Design review of an antibody Fv against a HicA family toxin

The target was a bacterial addiction module toxin of the HicA family, with this sequence: MSPRLRRLSGREVVRALGSFGFVVISIRGSHARMRRVLPEGSEQNLTIPLHRELDVGTLAAIYRQASQFVPPEQLKPIFYHR

The site comprised an arginine-rich helix near the N-terminus, part of a strand, neighbouring loops and residues near the C-terminus.

The starting binder was an antibody Fv: VH: QVQLVQSGAEVKKPGASVKVSCKASGYTLNYLGFEWVRQAPRQGLEWMGEILIEDDKVRLNQKFKDRVTMTRDTSTSTVYMELSSLRSEDTAVYYCARANWMGMMDYWGQGTLVTVSS VL: DIVMTQTPLSLSVTPGQPASISCRSSQSLLGGFGITYLYWYLHKPGQPPQLLIYEASNRFSGVPDRFSGSGSGTDFTLKISRVEAEDVGVYYCMQSRSDYPTFGGGTKVEIK

Predicted structure:
């Protein structure tokens, strides 16, 4: 059985990504721009829609984008049911 | 600075409808939608519903679902709540409020008294 | 629907003395990622409601530090360490954990 995406709000996604060091640096419209600065000074950016419930496609896209910066094994418990 | 200004007090007969307006000024980009909350005499606060600014999607308290319409006019930065088939128990002060993405209703209108009497 | 039960219904407090208000929810207000969907509002005479506390324990901007919120799960408390004249009004807890936000019945605080 394929793992199923959780039902998450933008607020919950922002809180979850905060645990990996991402910080909200601005909010524009219904989107939060989040940033993490690595020790060598490089910046990693994510844009998170702040809707009350994110649709499946949006969640999957956020997961894929965040996977560029956070190991998938750490992200999977946040975005998917066990 | 965000300011919400509501339409004036109304006196209605049972069975009529009322449409309360809420005009926003000083809009910020951090808000998700507008909430409507009422308080009947000697009663607590009661959430009626919300309209989201992104897509005008409406969520309503099931108690009012068949009698409430919420709309928005983006050109005038005004939201509306219309309550139909008024009863005497609908006598209340009706507030609009803006909620941010954390669910905080941090800006409220001044309230609109609606009195329903024969 | 999540039922929010406040006690007491009213408090009469000597100025400068503490006040404590209890709020109990019929279901846990703890959501994912440590978010507790519990808020406190104050409705002063002649004014619209104003936000005091969000996420059970965080003071909203401009709220004096004599106000503090605590609790978790289903049991929450708002404390006023030293009640002042401007604190008179009705205090409401509210939940937004479910699709239908609900308020507690209110606690009236007045000065004796």

Residues are numbered sequentially along each chain, not by an antibody scheme. Binder residues are marked heavy-chain or light-chain, and all others belong to the target. Nothing was tested at the bench, so every structure and every effect on binding is a model's prediction. Each trial mutated the best design so far, called the reference.

1. Heavy-chain asparagine 30 to leucine was paired with light-chain tyrosine 37 to glutamate. The asparagine had rested against Ile27 and the tyrosine against Arg11. The resulting complex was predicted to be far looser than with the starting design, which remained the reference. No reliable pose emerged. Losing the ring beside Arg11 and placing an acid near Glu12 may both have hurt, but the leucine could share the blame.

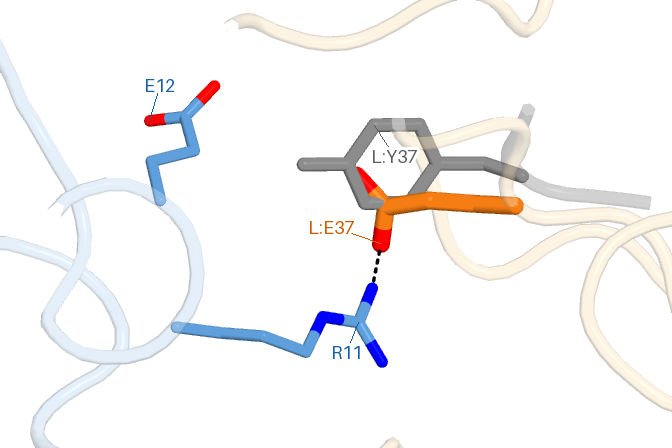
Light-chain tyrosine 37 to glutamate, with the old side chain in gray, the new one in orange, and target Arg11 and Glu12 in blue. These views use one predicted model apiece and draw its polar contacts as dashes; only those that persist from model to model count as bonds in the text.

2. Heavy-chain glutamates 50 and 54 were both mutated to tryptophan. The first had formed a salt bridge with Arg52 and the second a hydrogen bond with His51. The mutations greatly weakened predicted binding and were dropped. The binder could not be placed with confidence, plausibly because bulky rings had replaced the polar partners of a basic loop.

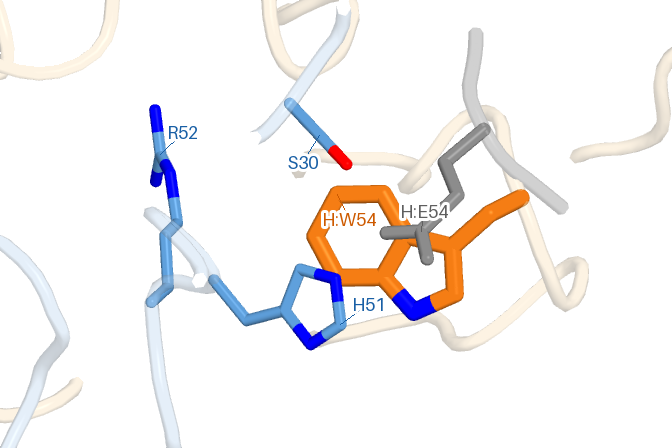
Heavy-chain glutamate 54 to tryptophan, beside target Ser30, His51 and Arg52.

3. Heavy-chain aspartate 55 to glutamate came with light-chain leucine 29 to valine. Neither original residue had a steady target contact. The variant was predicted to be a better binder and became the reference. The glutamate lay against His51 and hydrogen-bonded to the backbone of Arg52 and Glu53, suggesting that one extra methylene brought the acid within reach. Elsewhere, heavy-chain Leu52 met Arg52, and the backbones of heavy-chain Leu29 and light-chain Gly34 bonded to Gly29 and Arg15, respectively. The valine made no steady contact, though it may have helped indirectly.

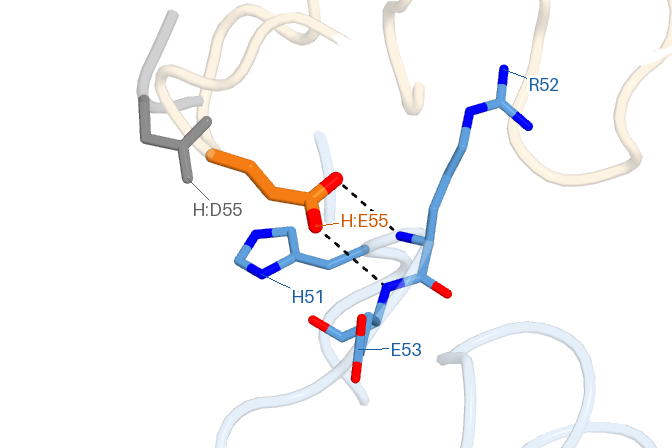
Heavy-chain aspartate 55 to glutamate near target His51, Arg52 and Glu53, with the earlier binder laid onto the variant's pose.

4. Heavy-chain tyrosine 31 to phenylalanine accompanied light-chain isoleucine 35 to leucine. The tyrosine had only grazed Gly29, while the isoleucine sat against Arg11, Glu12 and Arg15 on the helix. Once these mutations were made, the modelled interaction was undermined, and the reference stood. Both replacements kept the same neighbours, but the recently gained hydrogen bonds to Gly29, Arg52 and Arg15 disappeared. Altered branching or the missing hydroxyl may have shifted how the binder sat.

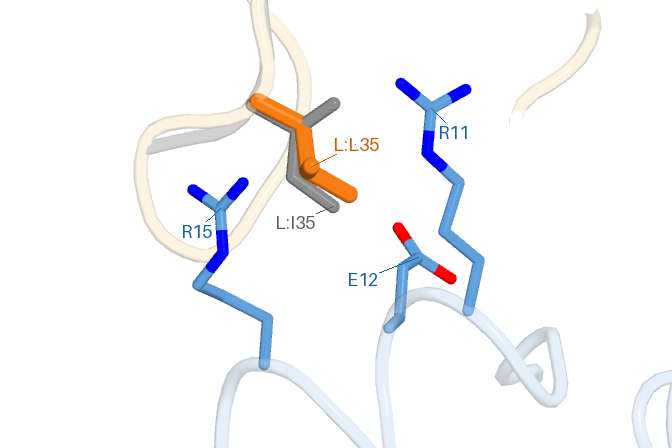
Light-chain isoleucine 35 to leucine, beside target Arg11, Glu12 and Arg15.

5. Heavy-chain glycine 103 to glutamine was combined with light-chain isoleucine 35 to lysine. The glycine had lightly brushed Arg11 and Arg52, and the isoleucine had lain on the helix. The complex was expected to be far looser than with the reference, so neither mutation was kept. There was no dependable pose. Lysine may have been repelled by Arg11 and Arg15, and glutamine may have disturbed a loop that needed glycine.

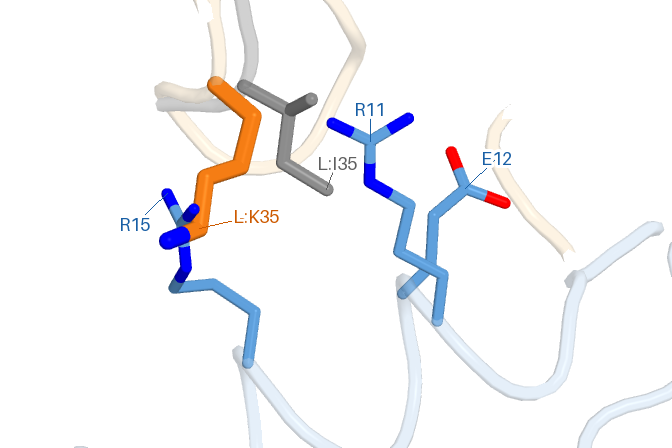
Light-chain isoleucine 35 to lysine, overlaid on the reference pose with target Arg11, Glu12 and Arg15.

6. Heavy-chain glutamate 54 to serine was tried with light-chain isoleucine 35 to aspartate. In this reference the glutamate touched and hydrogen-bonded to Ser30, and the isoleucine covered the helix. The pair sharply weakened computed binding and was discarded. The pose was uncertain, but serine may have been too short to reach Ser30, and aspartate offered little nonpolar surface to the helix.

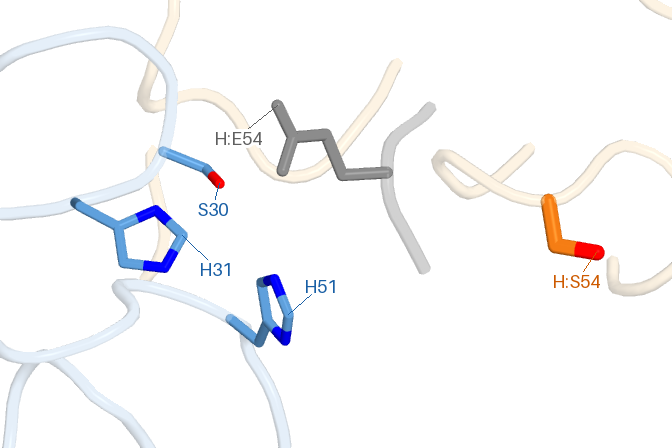
Heavy-chain glutamate 54 to serine, overlaid on the reference pose with target Ser30, His31 and His51.

7. Heavy-chain arginine 59 and heavy-chain tryptophan 101 were both mutated to aspartate. The arginine had sat near the like charge of Arg52, and the tryptophan had spanned Arg11, Val14, Ile27 and Leu50. The prediction was a far poorer binder than the reference, which was retained. No trustworthy pose was found. Any relief of repulsion was probably outweighed by putting a small acid on a largely hydrophobic patch.

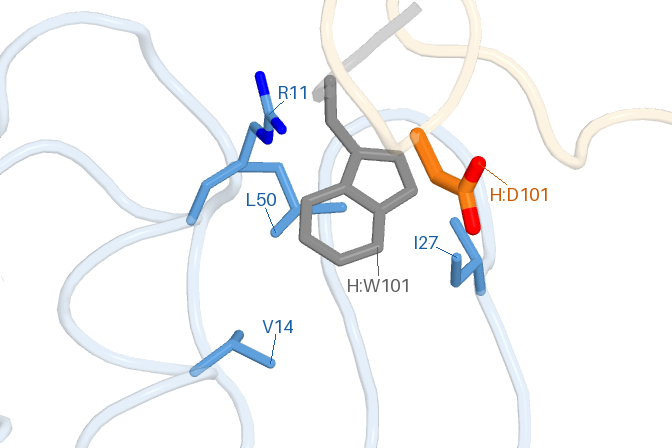
Heavy-chain tryptophan 101 to aspartate, among target Arg11, Val14, Ile27 and Leu50.

8. Heavy-chain asparagine 30 to histidine was joined by light-chain glycine 32 to tyrosine. The asparagine had only skimmed Ile27 and Gly29, and the glycine had scarcely reached Glu12. With both in place, the predicted interaction was strengthened, and this design became the reference. The histidine settled against Gly29, the new tyrosine covered Arg6, Leu8 and Glu12, and light-chain Tyr37 gained a hydrogen bond to Glu12. The added packing apparently outweighed lost backbone hydrogen bonds to Gly29 and Arg15, although neither mutation was tested alone.

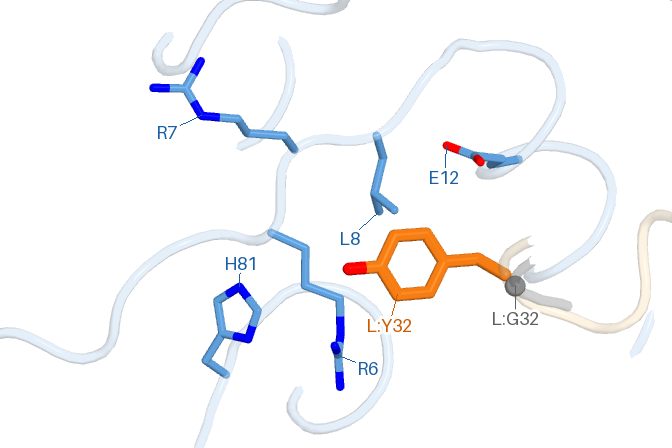
Light-chain glycine 32 to tyrosine, with target Arg6, Arg7, Leu8, Glu12 and His81.

9. Heavy-chain glutamate 35 to aspartate was paired with heavy-chain glutamate 50 to tyrosine. Both glutamates had formed salt bridges with Arg52. The modelled complex was much looser than with the reference, and the pair was rejected. The aspartate kept its bridge, but the tyrosine only leaned on Arg52, and heavy-chain Glu55 traded its bond to the Arg52 backbone for one to His51. This suggested that a ring was a poor substitute for a second acid around that arginine.

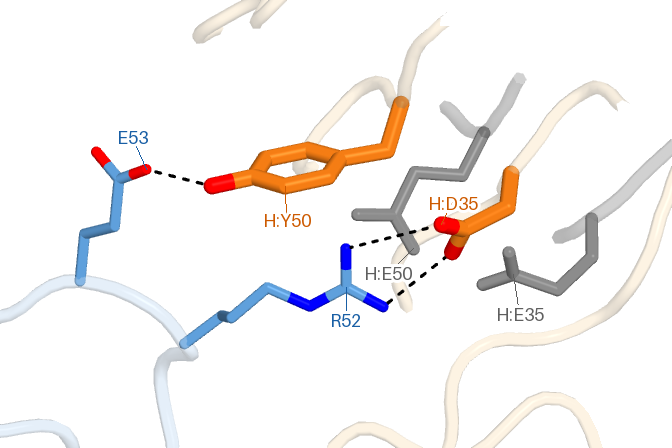
Heavy-chain glutamate 50 to tyrosine and heavy-chain glutamate 35 to aspartate, near target Arg52 and Glu53.

10. Heavy-chain histidine 30 and light-chain isoleucine 35 were both mutated to glutamine. The histidine had contacted Gly29, and the isoleucine Arg11, Glu12 and Arg15. The mutations severely weakened predicted binding, leaving the reference unchanged. With no credible pose the cause stayed open, though a polar amide may have been a poor match for the aliphatic stems of the helix side chains.

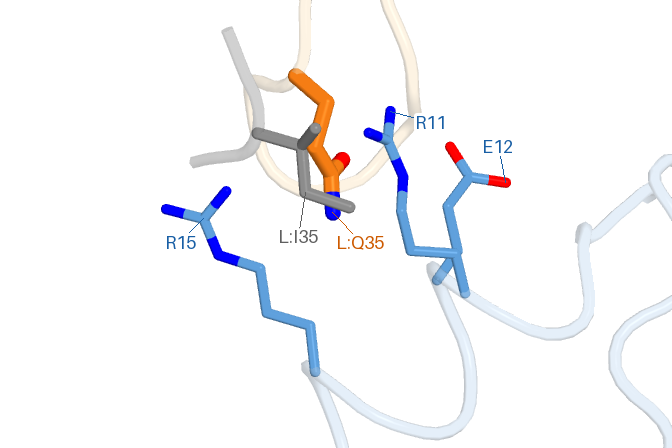
Light-chain isoleucine 35 to glutamine, beside target Arg11, Glu12 and Arg15.

11. Heavy-chain glutamate 55 to aspartate and light-chain tyrosine 32 to glycine restored two starting residues. The glutamate had engaged His51 and the Arg52 backbone, and the tyrosine Arg6, Leu8 and Glu12. The result was predicted to be a poorer binder than the reference and was set aside. The aspartate had no steady contact, the glycine hardly met Glu12, and light-chain Tyr37 lost its hydrogen bond. This supported the value of the larger residues as a pair, without separating their shares.

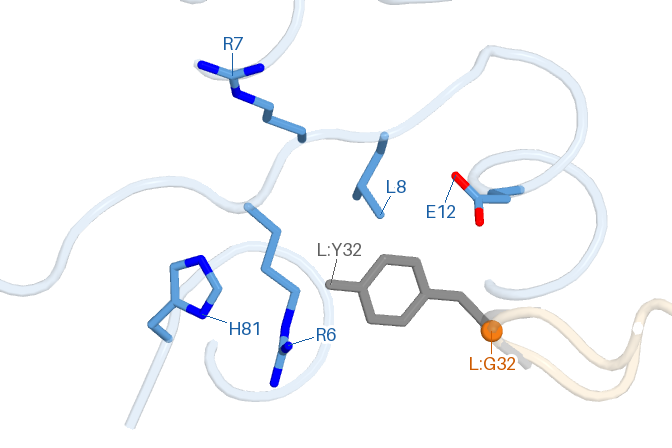
Light-chain tyrosine 32 to glycine, with target Arg6, Arg7, Leu8, Glu12 and His81.

12. Heavy-chain arginine 59 to histidine came with heavy-chain tryptophan 101 to phenylalanine. The arginine had been close to Arg52, and the tryptophan had covered Arg11, Val14, Ile27 and Leu50. After these mutations the computed interaction was undermined, so the reference was kept. The histidine removed the like-charge pairing but made no steady contact, while the phenylalanine no longer reached Val14. Some contacts with Arg52 also lapsed. The smaller ring probably filled the patch less completely.

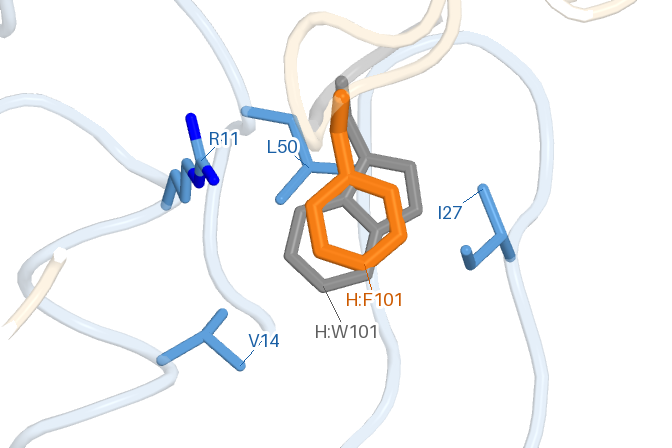
Heavy-chain tryptophan 101 to phenylalanine, among target Arg11, Val14, Ile27 and Leu50.

13. Heavy-chain asparagine 100 to valine was combined with heavy-chain tryptophan 101 to phenylalanine. The asparagine had just brushed Arg52, and the tryptophan had occupied the hydrophobic patch. The complex was predicted to be far looser than with the reference, and neither mutation was carried forward. The valine grazed Ile27 and Leu50, the phenylalanine held only Arg11 and Leu50, and heavy-chain Met102 lost its backbone hydrogen bond to Arg11. The valine may have compounded the smaller ring's cost by reshaping CDR-H3.

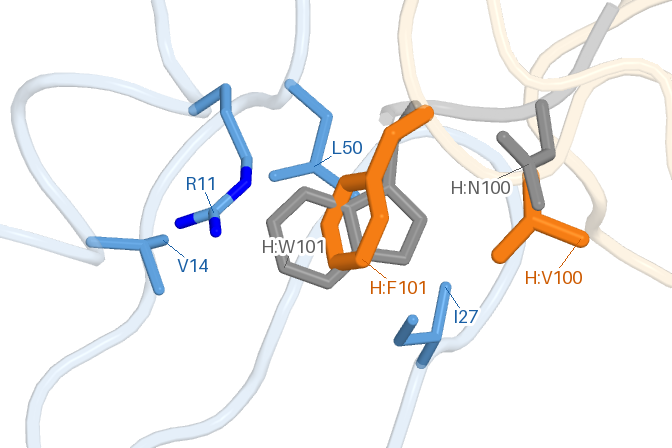
Heavy-chain tryptophan 101 to phenylalanine and heavy-chain asparagine 100 to valine, with target Arg11, Val14, Ile27 and Leu50.

14. Heavy-chain asparagine 100 to tryptophan accompanied light-chain isoleucine 35 to glutamate. The asparagine had been at the edge of Arg52 and the isoleucine against the helix. The pair greatly weakened expected binding and was dropped. No pose could be trusted. The tryptophan may have crowded its loop, and the glutamate, despite the nearby arginines, would also have faced Glu12.

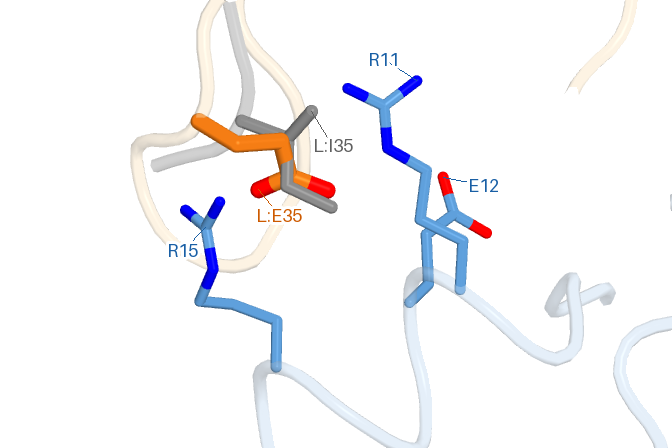
Light-chain isoleucine 35 to glutamate, overlaid on the reference pose with target Arg11, Glu12 and Arg15.

15. Heavy-chain glycine 103 to glutamine was tried with light-chain isoleucine 35 to tyrosine. The glycine had faintly touched Arg11 and Arg52, and the isoleucine had rested on Arg11, Glu12 and Arg15. The variant was modelled as a far poorer binder, and the reference held. The tyrosine kept the same helix neighbours and the glutamine had no steady contact, but light-chain Glu55 lost its salt bridge to Arg11, and some contacts with Arg52 disappeared. Extra bulk at either position may have displaced the surrounding residues.

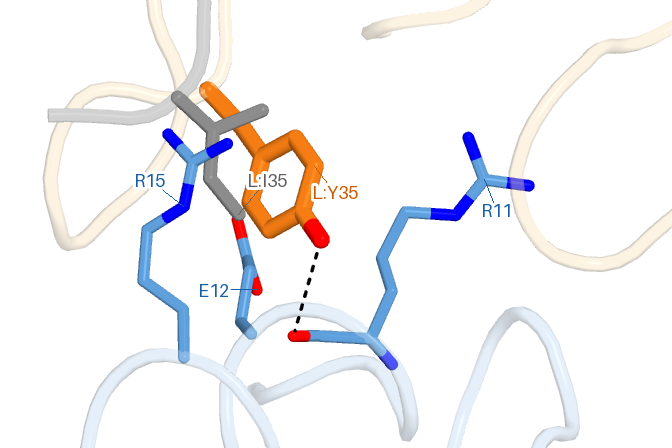
Light-chain isoleucine 35 to tyrosine, beside target Arg11, Glu12 and Arg15.

The best design overall came from trial 8: VH: QVQLVQSGAEVKKPGASVKVSCKASGYTLHYLGFEWVRQAPRQGLEWMGEILIEEDKVRLNQKFKDRVTMTRDTSTSTVYMELSSLRSEDTAVYYCARANWMGMMDYWGQGTLVTVSS VL: DIVMTQTPLSLSVTPGQPASISCRSSQSVLGYFGITYLYWYLHKPGQPPQLLIYEASNRFSGVPDRFSGSGSGTDFTLKISRVEAEDVGVYYCMQSRSDYPTFGGGTKVEIK

It differed from the start by heavy-chain His30 and Glu55 and light-chain Val29 and Tyr32. It was predicted to bind far better than the starting design, with a confidently modelled interface.

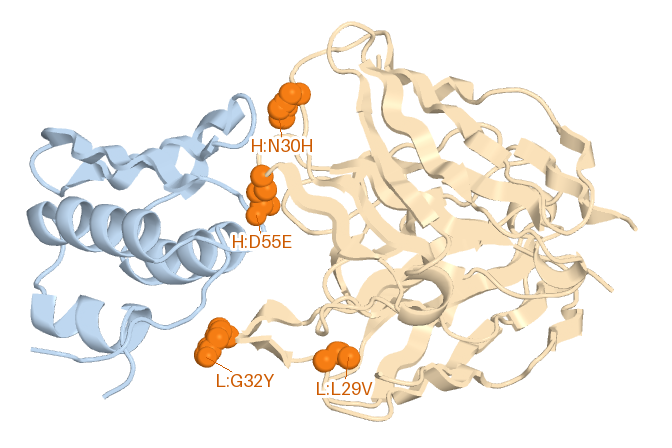
The whole final complex, with the target in pale blue, the binder in pale orange and side chains that differ from the start as orange spheres.

Around the His51 and Arg52 loop, the predictions favored acids with enough reach: heavy-chain Glu35 and Glu50 for the Arg52 side chain, heavy-chain Glu55 for its backbone, and heavy-chain Glu54 for nearby Ser30. On the patch formed by Val14, Ile27 and Leu50, they favored a large aromatic, heavy-chain Trp101.

Along the helix, they favored a compact, branched hydrophobe, light-chain Ile35, together with the rings of light-chain Tyr32 and Tyr37. Light-chain Phe33, Tyr39 and Glu55 added packing, a hydrogen bond and salt bridges, respectively, but were never varied.

The predictions argued against replacing the heavy-chain acids with rings, shrinking heavy-chain Trp101, or altering heavy-chain Asn100 and Gly103. Every replacement tried for light-chain Ile35 also fared worse, even leucine, and charged ones did badly despite its charged neighbours. Because mutations always came in pairs, these preferences for single positions remained inferences.